# Substitutions in a minibinder against a Tn3 family transposase

The target was a Tn3 family transposase from Pseudomonadaceae, possibly a single domain of it.

Target sequence: MRFLTETGVVTVSAQLRDRHTELRRIAEILLEPTDSWSAQLLSEYVYVLKARMEQGDTNLRSVRLAARAAANLLKSAQLKLGALPTQKTLESFWRRSPGQVAAVTGFIGHLNKRHGLELQVKPDARWLCQARRQKAERELVAMLSEIADDDFERRWIVKGLAYFHDVARASRRKLVFQSQEYRGVAGYSVTYEEKILWVPSASSYQYGDHSSRVISTLRRNP

Starting binder sequence: MDDDDDDLDERRELKKEILRQMFRFMRLIFKLMQRGDDKDDENAEAKLRLLRRIFKALFRIELEDE

A model of the two together, with the target as the first chain:
């Protein structure tokens, strides 16, 4: 009896702490809009989400994730007073944040219903695949200017899998890989879902500094 | 007449765009190599060598005058 009671008390305490954390995060999201119009649109949506949660149709974590995505769309749109997102605004957000497409769907549907819009609620699969690839491309380019850290190689491989092989979900911490040259290009063989996929290493694209060091070494001919 | 300060920002953006194009060419070449490996090996390797040359030429910031 006491063992079950003590285990139950610890479990309830952790659940209460998780609820307080999610409620606090939702409150912080609601305070993020800098203009009253975006704040109103977000508050109206979160009110609907909380009503669904009270009816048991969703949970607090899902409300936070949906509110997060809605706030991000509104921030990206930079709406003027009384304006609503356009399809072009939505596509720009999807392209910048393809990982939030599923999470923002509810808000788009809410806007359509509440405000009489006919926005597309989800991009087609091919469009989304291209958006993920373009985002991975930008991130790979940006990483070429970074100072390598202990996690650089794994971050590079995850983005390389997204770019070269359209792998949308690879766990950085669970990567199984080894250095592997492919047709004269340095890179990695990555084991993913029982397949071996190859991506080039960052050294294949290092420009200027890498070429200078190689050239400088060759010029050491006294 | 010597006011080229905006040229540095243009060069930086141009290098980023060219690097994006190099990634796109590399992706295309690797997909062709994987799909038609036995069929187009010489063409794929020649294209990869060309890409490496273009890469070196575009980032010849450290080029020796030789």
């Amino acid at each position: 009896m006491r063992f079950l009671t003590e285990t139950g008390v610890v479990t309830v305490s952790a659940q209460l702490r998780d609820r307080h954390t999610e409620l606090r995060r939702i409150a912080e999201i609601l305070l993020e809009p800098t203009d009253s119009w975006s704040a109103q649109l977000l508050s109206e949506y979160v009110y609907v989400l909380k009503a669904r949660m009270e009816q048991g149709d969703t949970n607090l974590r899902s409300v936070r994730l949906a509110a997060r995505a809605a706030a991000n769309l509104l921030k990206s749109a930079q709406l003027k007073l009384g304006a609503l997102p356009t399809q072009k605004t939505l596509e720009s957000f999807w392209r910048r944040s393809p990982g939030q497409v599923a999470a923002v769907t509810g808000f788009i549907g809410h806007l359509n219903k509440r405000h009489g819009l006919e926005l597309q609620v989800k991009p087609d699969a091919r469009w989304l695949c291209q958006a993920r690839r373009q985002k991975a491309e930008r991130e790979l380019v940006a990483m070429l200017s970074e100072i390598a850290d202990d996690d650089f190689e794994r971050r590079w491989i995850v983005k390389g899998l997204a770019y070269f092989h359209d792998v949308a979900r690879a766990s950085r911490r669970k990567l199984v890989f080894q250095s592997q040259e492919y047709r004269g290009v340095a890179g990695y063989s990555v084991t993913y879902e029982e397949k071996i996929l190859w991506v080039p290493s960052a050294s294949s694209y290092q420009y200027g500094d890498h070429s200078s060091r190689v050239i400088s070494t060759l010029r050491r001919n006294p | 007449m010597d006011d080229d300060d905006d040229d540095l920002d243009e060069r930086r953006e141009l290098k980023k765009e060219i690097l994006r194009q190099m990634f796109r060419f590399m992706r295309l070449i690797f997909k062709l190599m994987q799909r038609g490996d036995d069929k187009d090996d010489e063409n794929a390797e020649a294209k990869l060598r060309l890409l490496r040359r273009i890469f070196k030429a575009l980032f010849r910031i450290e080029l020796e005058d030789e």

Every structure and outcome here was a computational prediction, and none was measured in a laboratory.

Candidate 1. The substitutions p.Asp37Ala, in the binder's loop, and p.Glu64Met, in its second helix, were made in the starting design, which had no reliable placement on the target. The predicted verdict was a roughly equivalent binder. Its placement remained uncertain, and the starting design stayed the parent sequence.

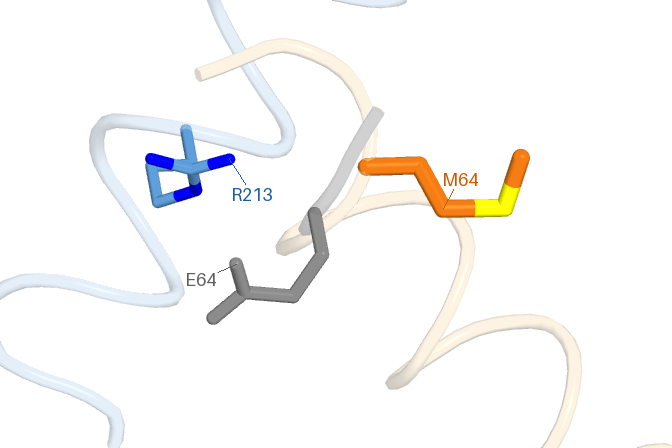
Substitution p.Glu64Met with target Arg213, the old binder superposed on the new pose; old side chains are gray, new ones orange and target residues blue. The close-ups each come from a single predicted structure, whose polar contacts are dashed; the text counts only contacts that most of the models share.

Candidate 2. Here p.Phe23Leu in the first helix accompanied p.Asp41Lys in the second, neither original residue having dependable contacts. The pair was predicted to be about neutral for binding. Shrinking a hydrophobic side chain and reversing a charge left the pose unresolved, and neither change was kept.

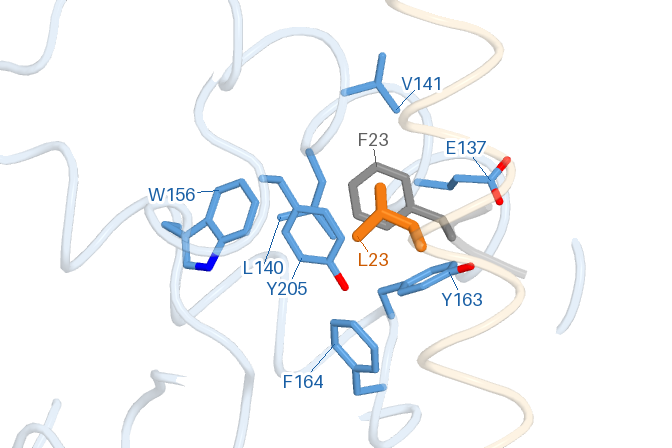
Substitution p.Phe23Leu with target Leu140, Val141, Trp156 and Tyr163.

Candidate 3. The substitutions p.Phe55Met and p.Glu62His altered second-helix residues with no established partners. The modelled complex was about as tight as that of the parent sequence, which was retained. Without a trustworthy pose, little could be learned about either position.

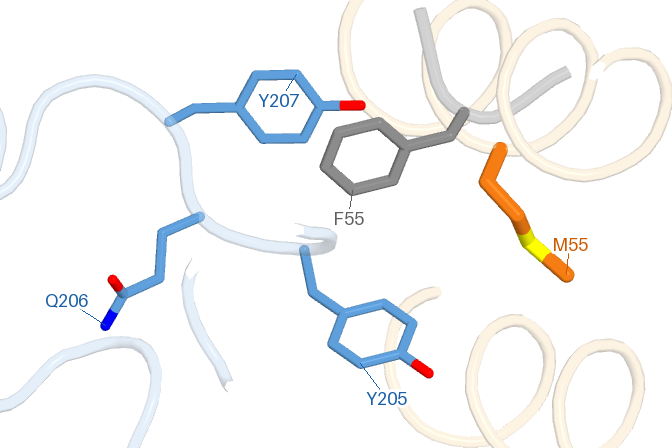
Substitution p.Phe55Met with target Tyr205, Gln206 and Tyr207.

Candidate 4. This candidate combined p.Phe30Ile in the first helix with p.Ala44Ile in the second, again at sites without assignable contacts. The predicted verdict was a greatly improved binder. A defined pose emerged, with Ile30 against target Phe164 and Trp198, and Ile44 against target Arg183. Compact, branched Ile30 may have fitted the aromatic surface better than phenylalanine, while Ile44 could reach further than alanine toward the arginine's aliphatic stem. Their contributions could not be separated, and both entered the parent sequence.

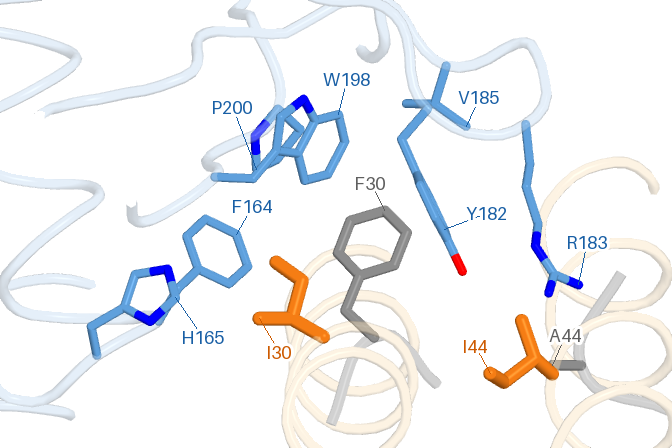
Substitutions p.Phe30Ile and p.Ala44Ile with target Phe164, Arg183 and Trp198.

Candidate 5. Both p.Phe23Leu and p.Met26Phe lay in the first helix. Phe23 had nestled among target Leu140, Val141, Leu144, Trp156, Tyr163, Phe164 and Tyr205, and Met26 against target Phe164, Val185 and Pro200. The pair was predicted to be detrimental to binding and was dropped. Leu23 no longer reached target Leu144, Trp156 or Phe164, while Phe26 exchanged target Phe164 for Tyr205. Leucine probably underfilled the hydrophobic pocket, a cost that a new salt bridge from binder Arg20 to target Glu137 did not appear to offset.

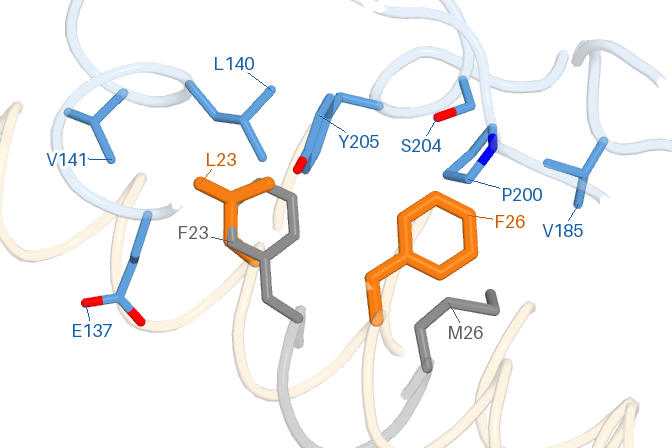
Substitutions p.Phe23Leu and p.Met26Phe with target Leu140, Val141, Pro200 and Tyr205.

Candidate 6. The substitutions were p.Met26Gln, p.Phe59Arg and p.Glu62His. Met26 had touched target Phe164, Val185 and Pro200, Phe59 had lain against target Gln206 and Tyr207, and Glu62 had lacked a steady partner. The complex was predicted to be tighter, and all three joined the parent sequence. Gln26 kept target Phe164 and Pro200 and hydrogen-bonded to Tyr205. Arg59 rested on target Tyr207, and His62 on Tyr207 and Gly208. Binder Leu19, Phe55 and Leu58 also closed around that tyrosine. The added hydrogen bond and fuller burial of the ring plausibly helped, though no substitution could be credited alone.

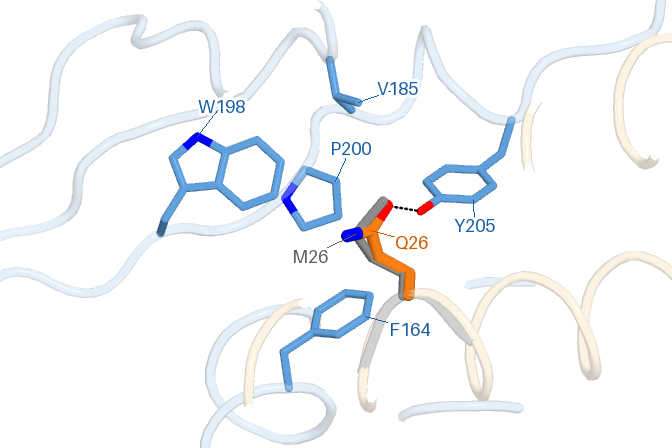
Substitution p.Met26Gln with target Phe164, Pro200 and Tyr205.

Candidate 7. In the first helix, p.Leu19Ala replaced a residue touching target Val141, Leu144 and Tyr207, and p.Met22Tyr one touching target Tyr205. The predicted verdict was a severely impaired binder, and the parent sequence stood. Ala19 only grazed target Val141 and Leu144. Tyr22 still met target Tyr205, but binder Gln26 lost its hydrogen bond there. Alanine probably left a gap, and the larger Tyr22 may have disturbed its neighbour.

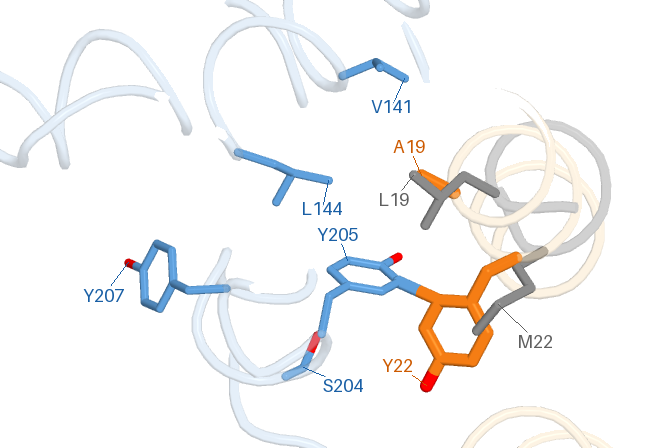
Substitutions p.Leu19Ala and p.Met22Tyr with target Val141, Leu144, Tyr205 and Tyr207.

Candidate 8. The same two positions received p.Leu19Phe and p.Met22Leu, alongside p.Leu48Ala, where the second helix touched target Arg183. The set was predicted to be strongly detrimental and was discarded. Phe19 traded target Val141 for Tyr205, while Leu22 and Ala48 kept their partners. Hydrogen bonds from binder Gln26 to target Tyr205 and binder Asp41 to target Arg183 disappeared. With candidate 7, this suggested that position 19 needed leucine's particular size, although both candidates also changed Met22.

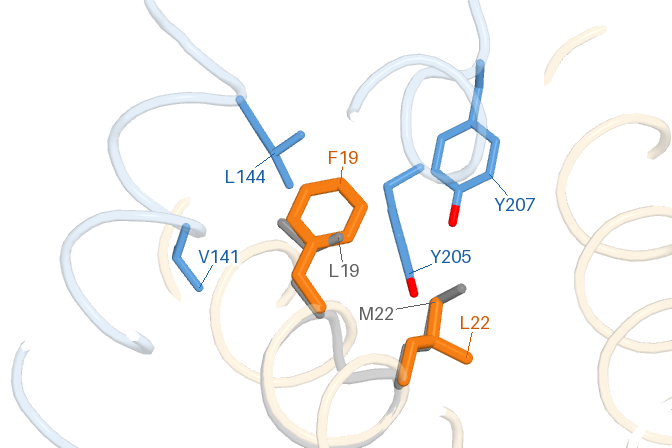
Substitutions p.Leu19Phe and p.Met22Leu with target Val141, Leu144, Tyr205 and Tyr207.

Candidate 9. This candidate paired p.Ile30Tyr with p.Arg59Met. Ile30 had leaned on target Phe164 and Trp198, and Arg59 on target Tyr207. The modelled complex was far looser than with the parent sequence, which was kept. The binder shifted, Tyr30 exchanged target Phe164 for Tyr182, and Met59 found no lasting contact. Binder Lys15 and Leu19 left target Tyr207. A bulky ring at position 30 may have displaced the helix.

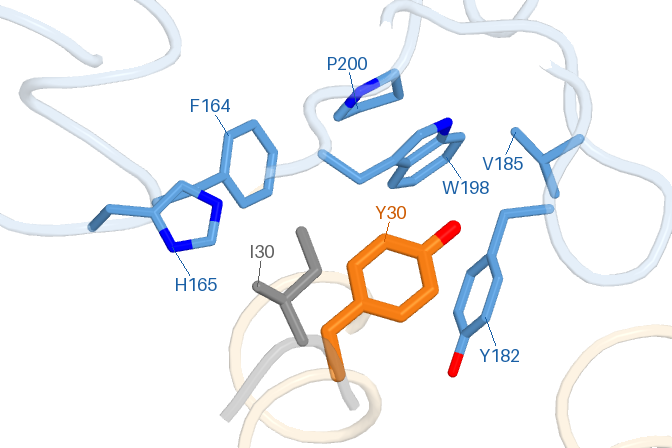
Substitution p.Ile30Tyr with target Phe164, Tyr182 and Trp198.

Candidate 10. The same sites took p.Ile30His and p.Arg59Tyr. The predicted verdict was a heavily impaired binder, so neither was retained. The pose moved again: His30 left target Phe164 and Trp198 for His165, and Tyr59 hydrogen-bonded to the backbone of target Gln206 instead of covering Tyr207. Phenylalanine, tyrosine and histidine at position 30 had all accompanied poorer predictions than isoleucine, suggesting a site unsuited to rings.

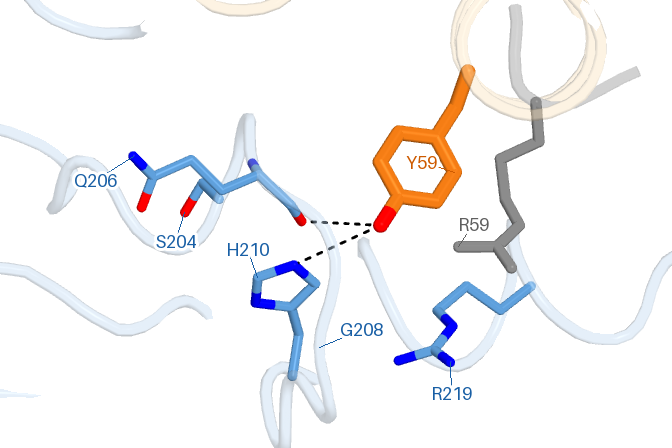
Substitution p.Arg59Tyr with target Ser204, Gln206 and Gly208, the old binder superposed on the new pose.

Candidate 11. Both p.Asp41Asn and p.Ile44Leu faced target Arg183, with which Asp41 had formed a salt bridge and a backbone hydrogen bond, and against which Ile44 had rested. The pair was predicted to be highly detrimental and was set aside. Neither new residue held a steady contact. Asparagine lacked the complementary charge and leucine branched differently, so seemingly conservative changes probably released this anchor.

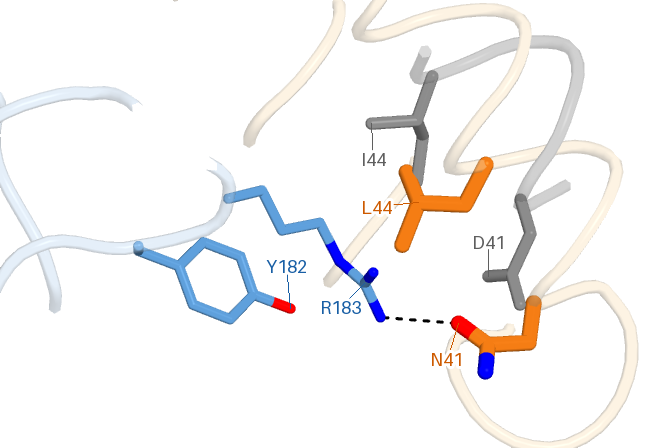
Substitutions p.Asp41Asn and p.Ile44Leu with target Tyr182 and Arg183.

Candidate 12. The substitution p.Met33Phe altered a first-helix residue lying on target Tyr182 and Trp198, and p.Ile44Lys one lying on target Arg183. The complex was predicted to be looser, and the parent sequence remained. Phe33 exchanged target Trp198 for Arg183, and Lys44 had no stable partner. Lysine's positive charge probably suited the arginine poorly, and new hydrogen bonds from binder Arg59 and His62 to the target backbone apparently did not compensate.

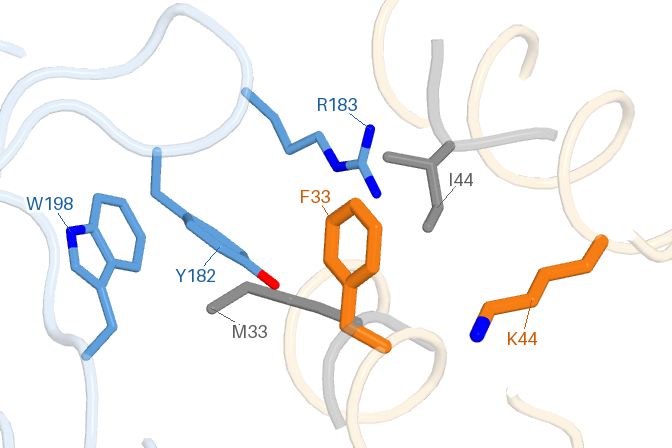
Substitutions p.Met33Phe and p.Ile44Lys with target Tyr182, Arg183 and Trp198.

Candidate 13. In the second helix, p.Leu48Gln replaced a contact with target Arg183, and p.His62Val contacts with target Tyr207 and Gly208. The predicted verdict was a greatly impaired binder, which was not carried forward. Gln48 still touched the arginine, but binder Asp41 lost its hydrogen bond to it, and Val62 made no consistent contact. Valine was probably too short, and glutamine a poorer hydrophobic cover.

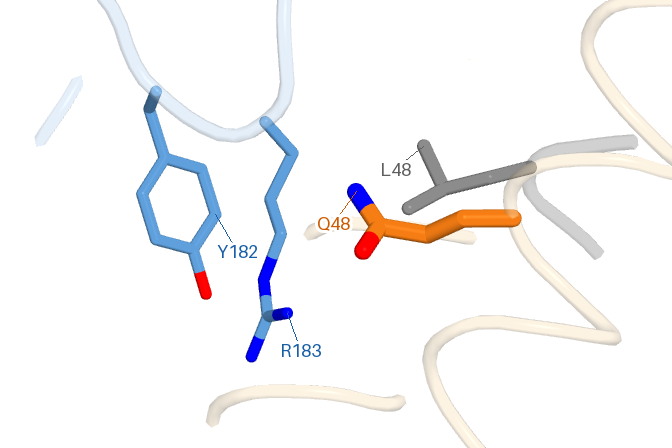
Substitution p.Leu48Gln with target Tyr182 and Arg183, the old binder superposed on the new pose.

Candidate 14. The substitutions were p.Phe23Leu, p.Gln26His and p.Leu48Phe. Phe23 had filled the hydrophobic pocket, Gln26 had hydrogen-bonded to target Tyr205, and Leu48 had covered target Arg183. The set was predicted to be strongly detrimental and was dropped. His26 preserved glutamine's contacts and Phe48 added target Val185, but Leu23 lost target Val141, Leu144 and Trp156. As in candidate 5, an underfilled pocket was a plausible cause.

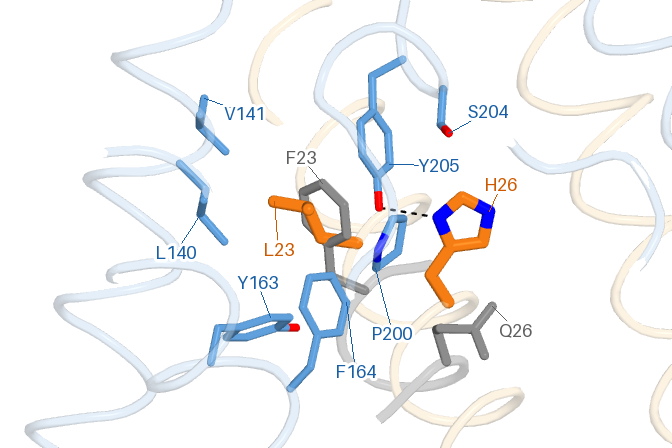
Substitutions p.Phe23Leu and p.Gln26His with target Leu140, Val141, Tyr163 and Tyr205.

Candidate 15. This candidate carried p.Arg20Leu, p.Met33Phe and p.His62Arg. Arg20 had touched target Glu137, Met33 target Tyr182 and Trp198, and His62 target Tyr207 and Gly208. The modelled complex was much looser, leaving the parent sequence unchanged. In a shifted pose, Leu20 added target Val141, Phe33 lost Trp198, and Arg62 merely brushed Gly208. Uncovering the target's tryptophan and Tyr207 probably outweighed the new hydrophobic contact.

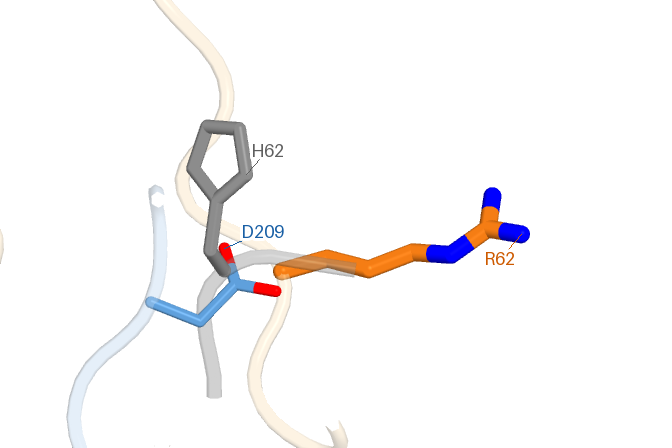
Substitution p.His62Arg with target Asp209, the old binder superposed on the new pose.

Candidate 16. The same three residues were changed by p.Arg20Tyr, p.Met33Phe and p.His62Gln. The predicted verdict was a severely impaired binder, and it too was discarded. Tyr20 touched target Glu137 and Val141, Gln62 kept target Tyr207 but not Gly208, and binder Lys15 and Leu19 left that tyrosine. Phe33 again missed target Trp198, suggesting that flexible methionine spanned this aromatic patch better than a rigid ring.

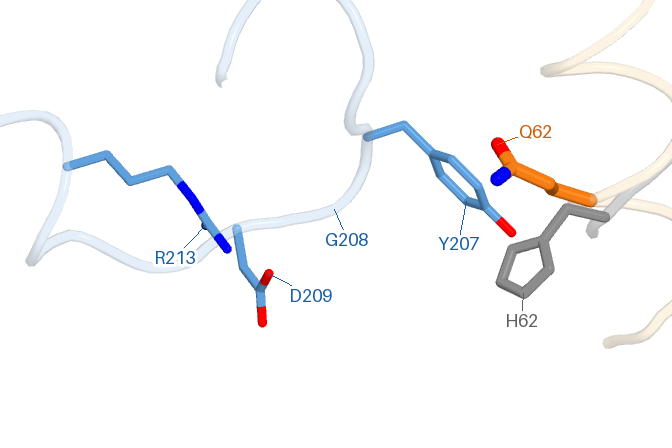
Substitution p.His62Gln with target Tyr207, Gly208 and Asp209.

Candidate 17. The substitution p.Gln26Arg replaced the hydrogen-bonding partner of target Tyr205, and p.Phe55Tyr a ring lying along target Ser204 to Tyr207. The pair was predicted to be highly detrimental and was not kept. The binder moved, Arg26 bonded instead to the backbone of target Ser204, and Tyr55 scarcely reached target Ser204 and Tyr205. Binder Arg52 came close to the like-charged target Arg183. Arginine's length or the added hydroxyl may have prevented a close fit.

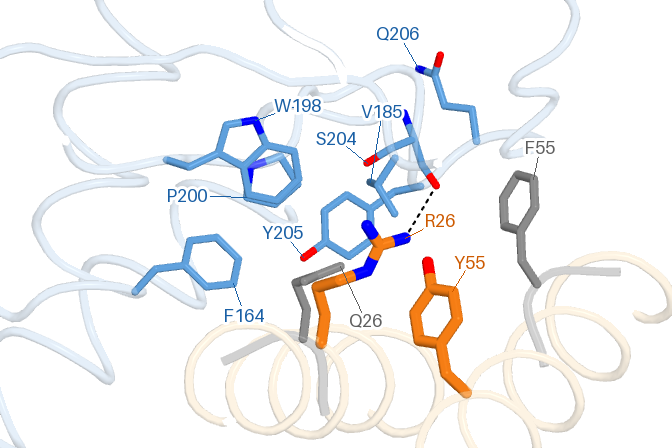
Substitutions p.Gln26Arg and p.Phe55Tyr with target Pro200, Ser204 and Tyr205.

The best design was candidate 6, which carried p.Met26Gln, p.Phe30Ile, p.Ala44Ile, p.Phe59Arg and p.Glu62His. It had a confidently modelled interface and was predicted to bind far better than the starting design.

Final binder sequence: MDDDDDDLDERRELKKEILRQMFRFQRLIIKLMQRGDDKDDENIEAKLRLLRRIFKALRRIHLEDE

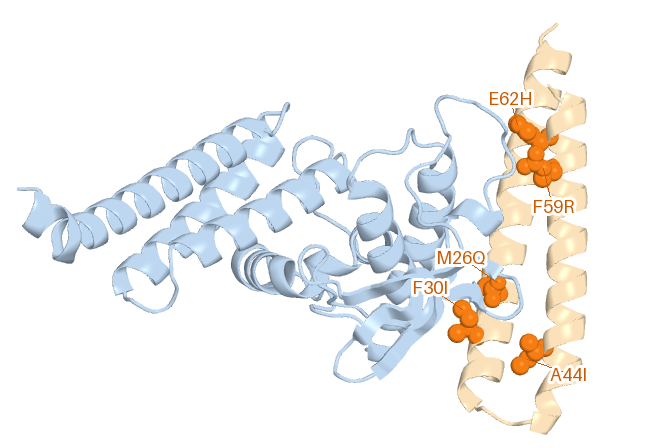
The whole final complex, with the target pale blue, the binder pale orange and side chains differing from the start as orange spheres.

The predictions favored a closely fitted hydrophobic first helix: Phe23 in the pocket around target Leu140, Leu144 and Trp156, Leu19 beside it, compact Ile30 on target Phe164 and Trp198, and flexible Met33 across target Tyr182 and Trp198. Among these, Gln26 offered a hydrogen bond to target Tyr205, while binder Arg24 and Arg27 paired with target Glu137 and Asp166.

On the second helix, the predictions favored acidic Asp41 and Glu45 for the charge of target Arg183, with aliphatic Ile44 and Leu48 along its side chain. Phe55, Leu58, Arg59 and His62 enclosed target Tyr207, helped by binder Lys15 and Leu19.

They disfavored smaller side chains at binder positions 19 and 23, rings at 19, 30 and 33, loss of the charge at 41, lysine at 44, and changes that uncovered target Tyr207. Because every candidate combined substitutions, each single-position preference remained an inference.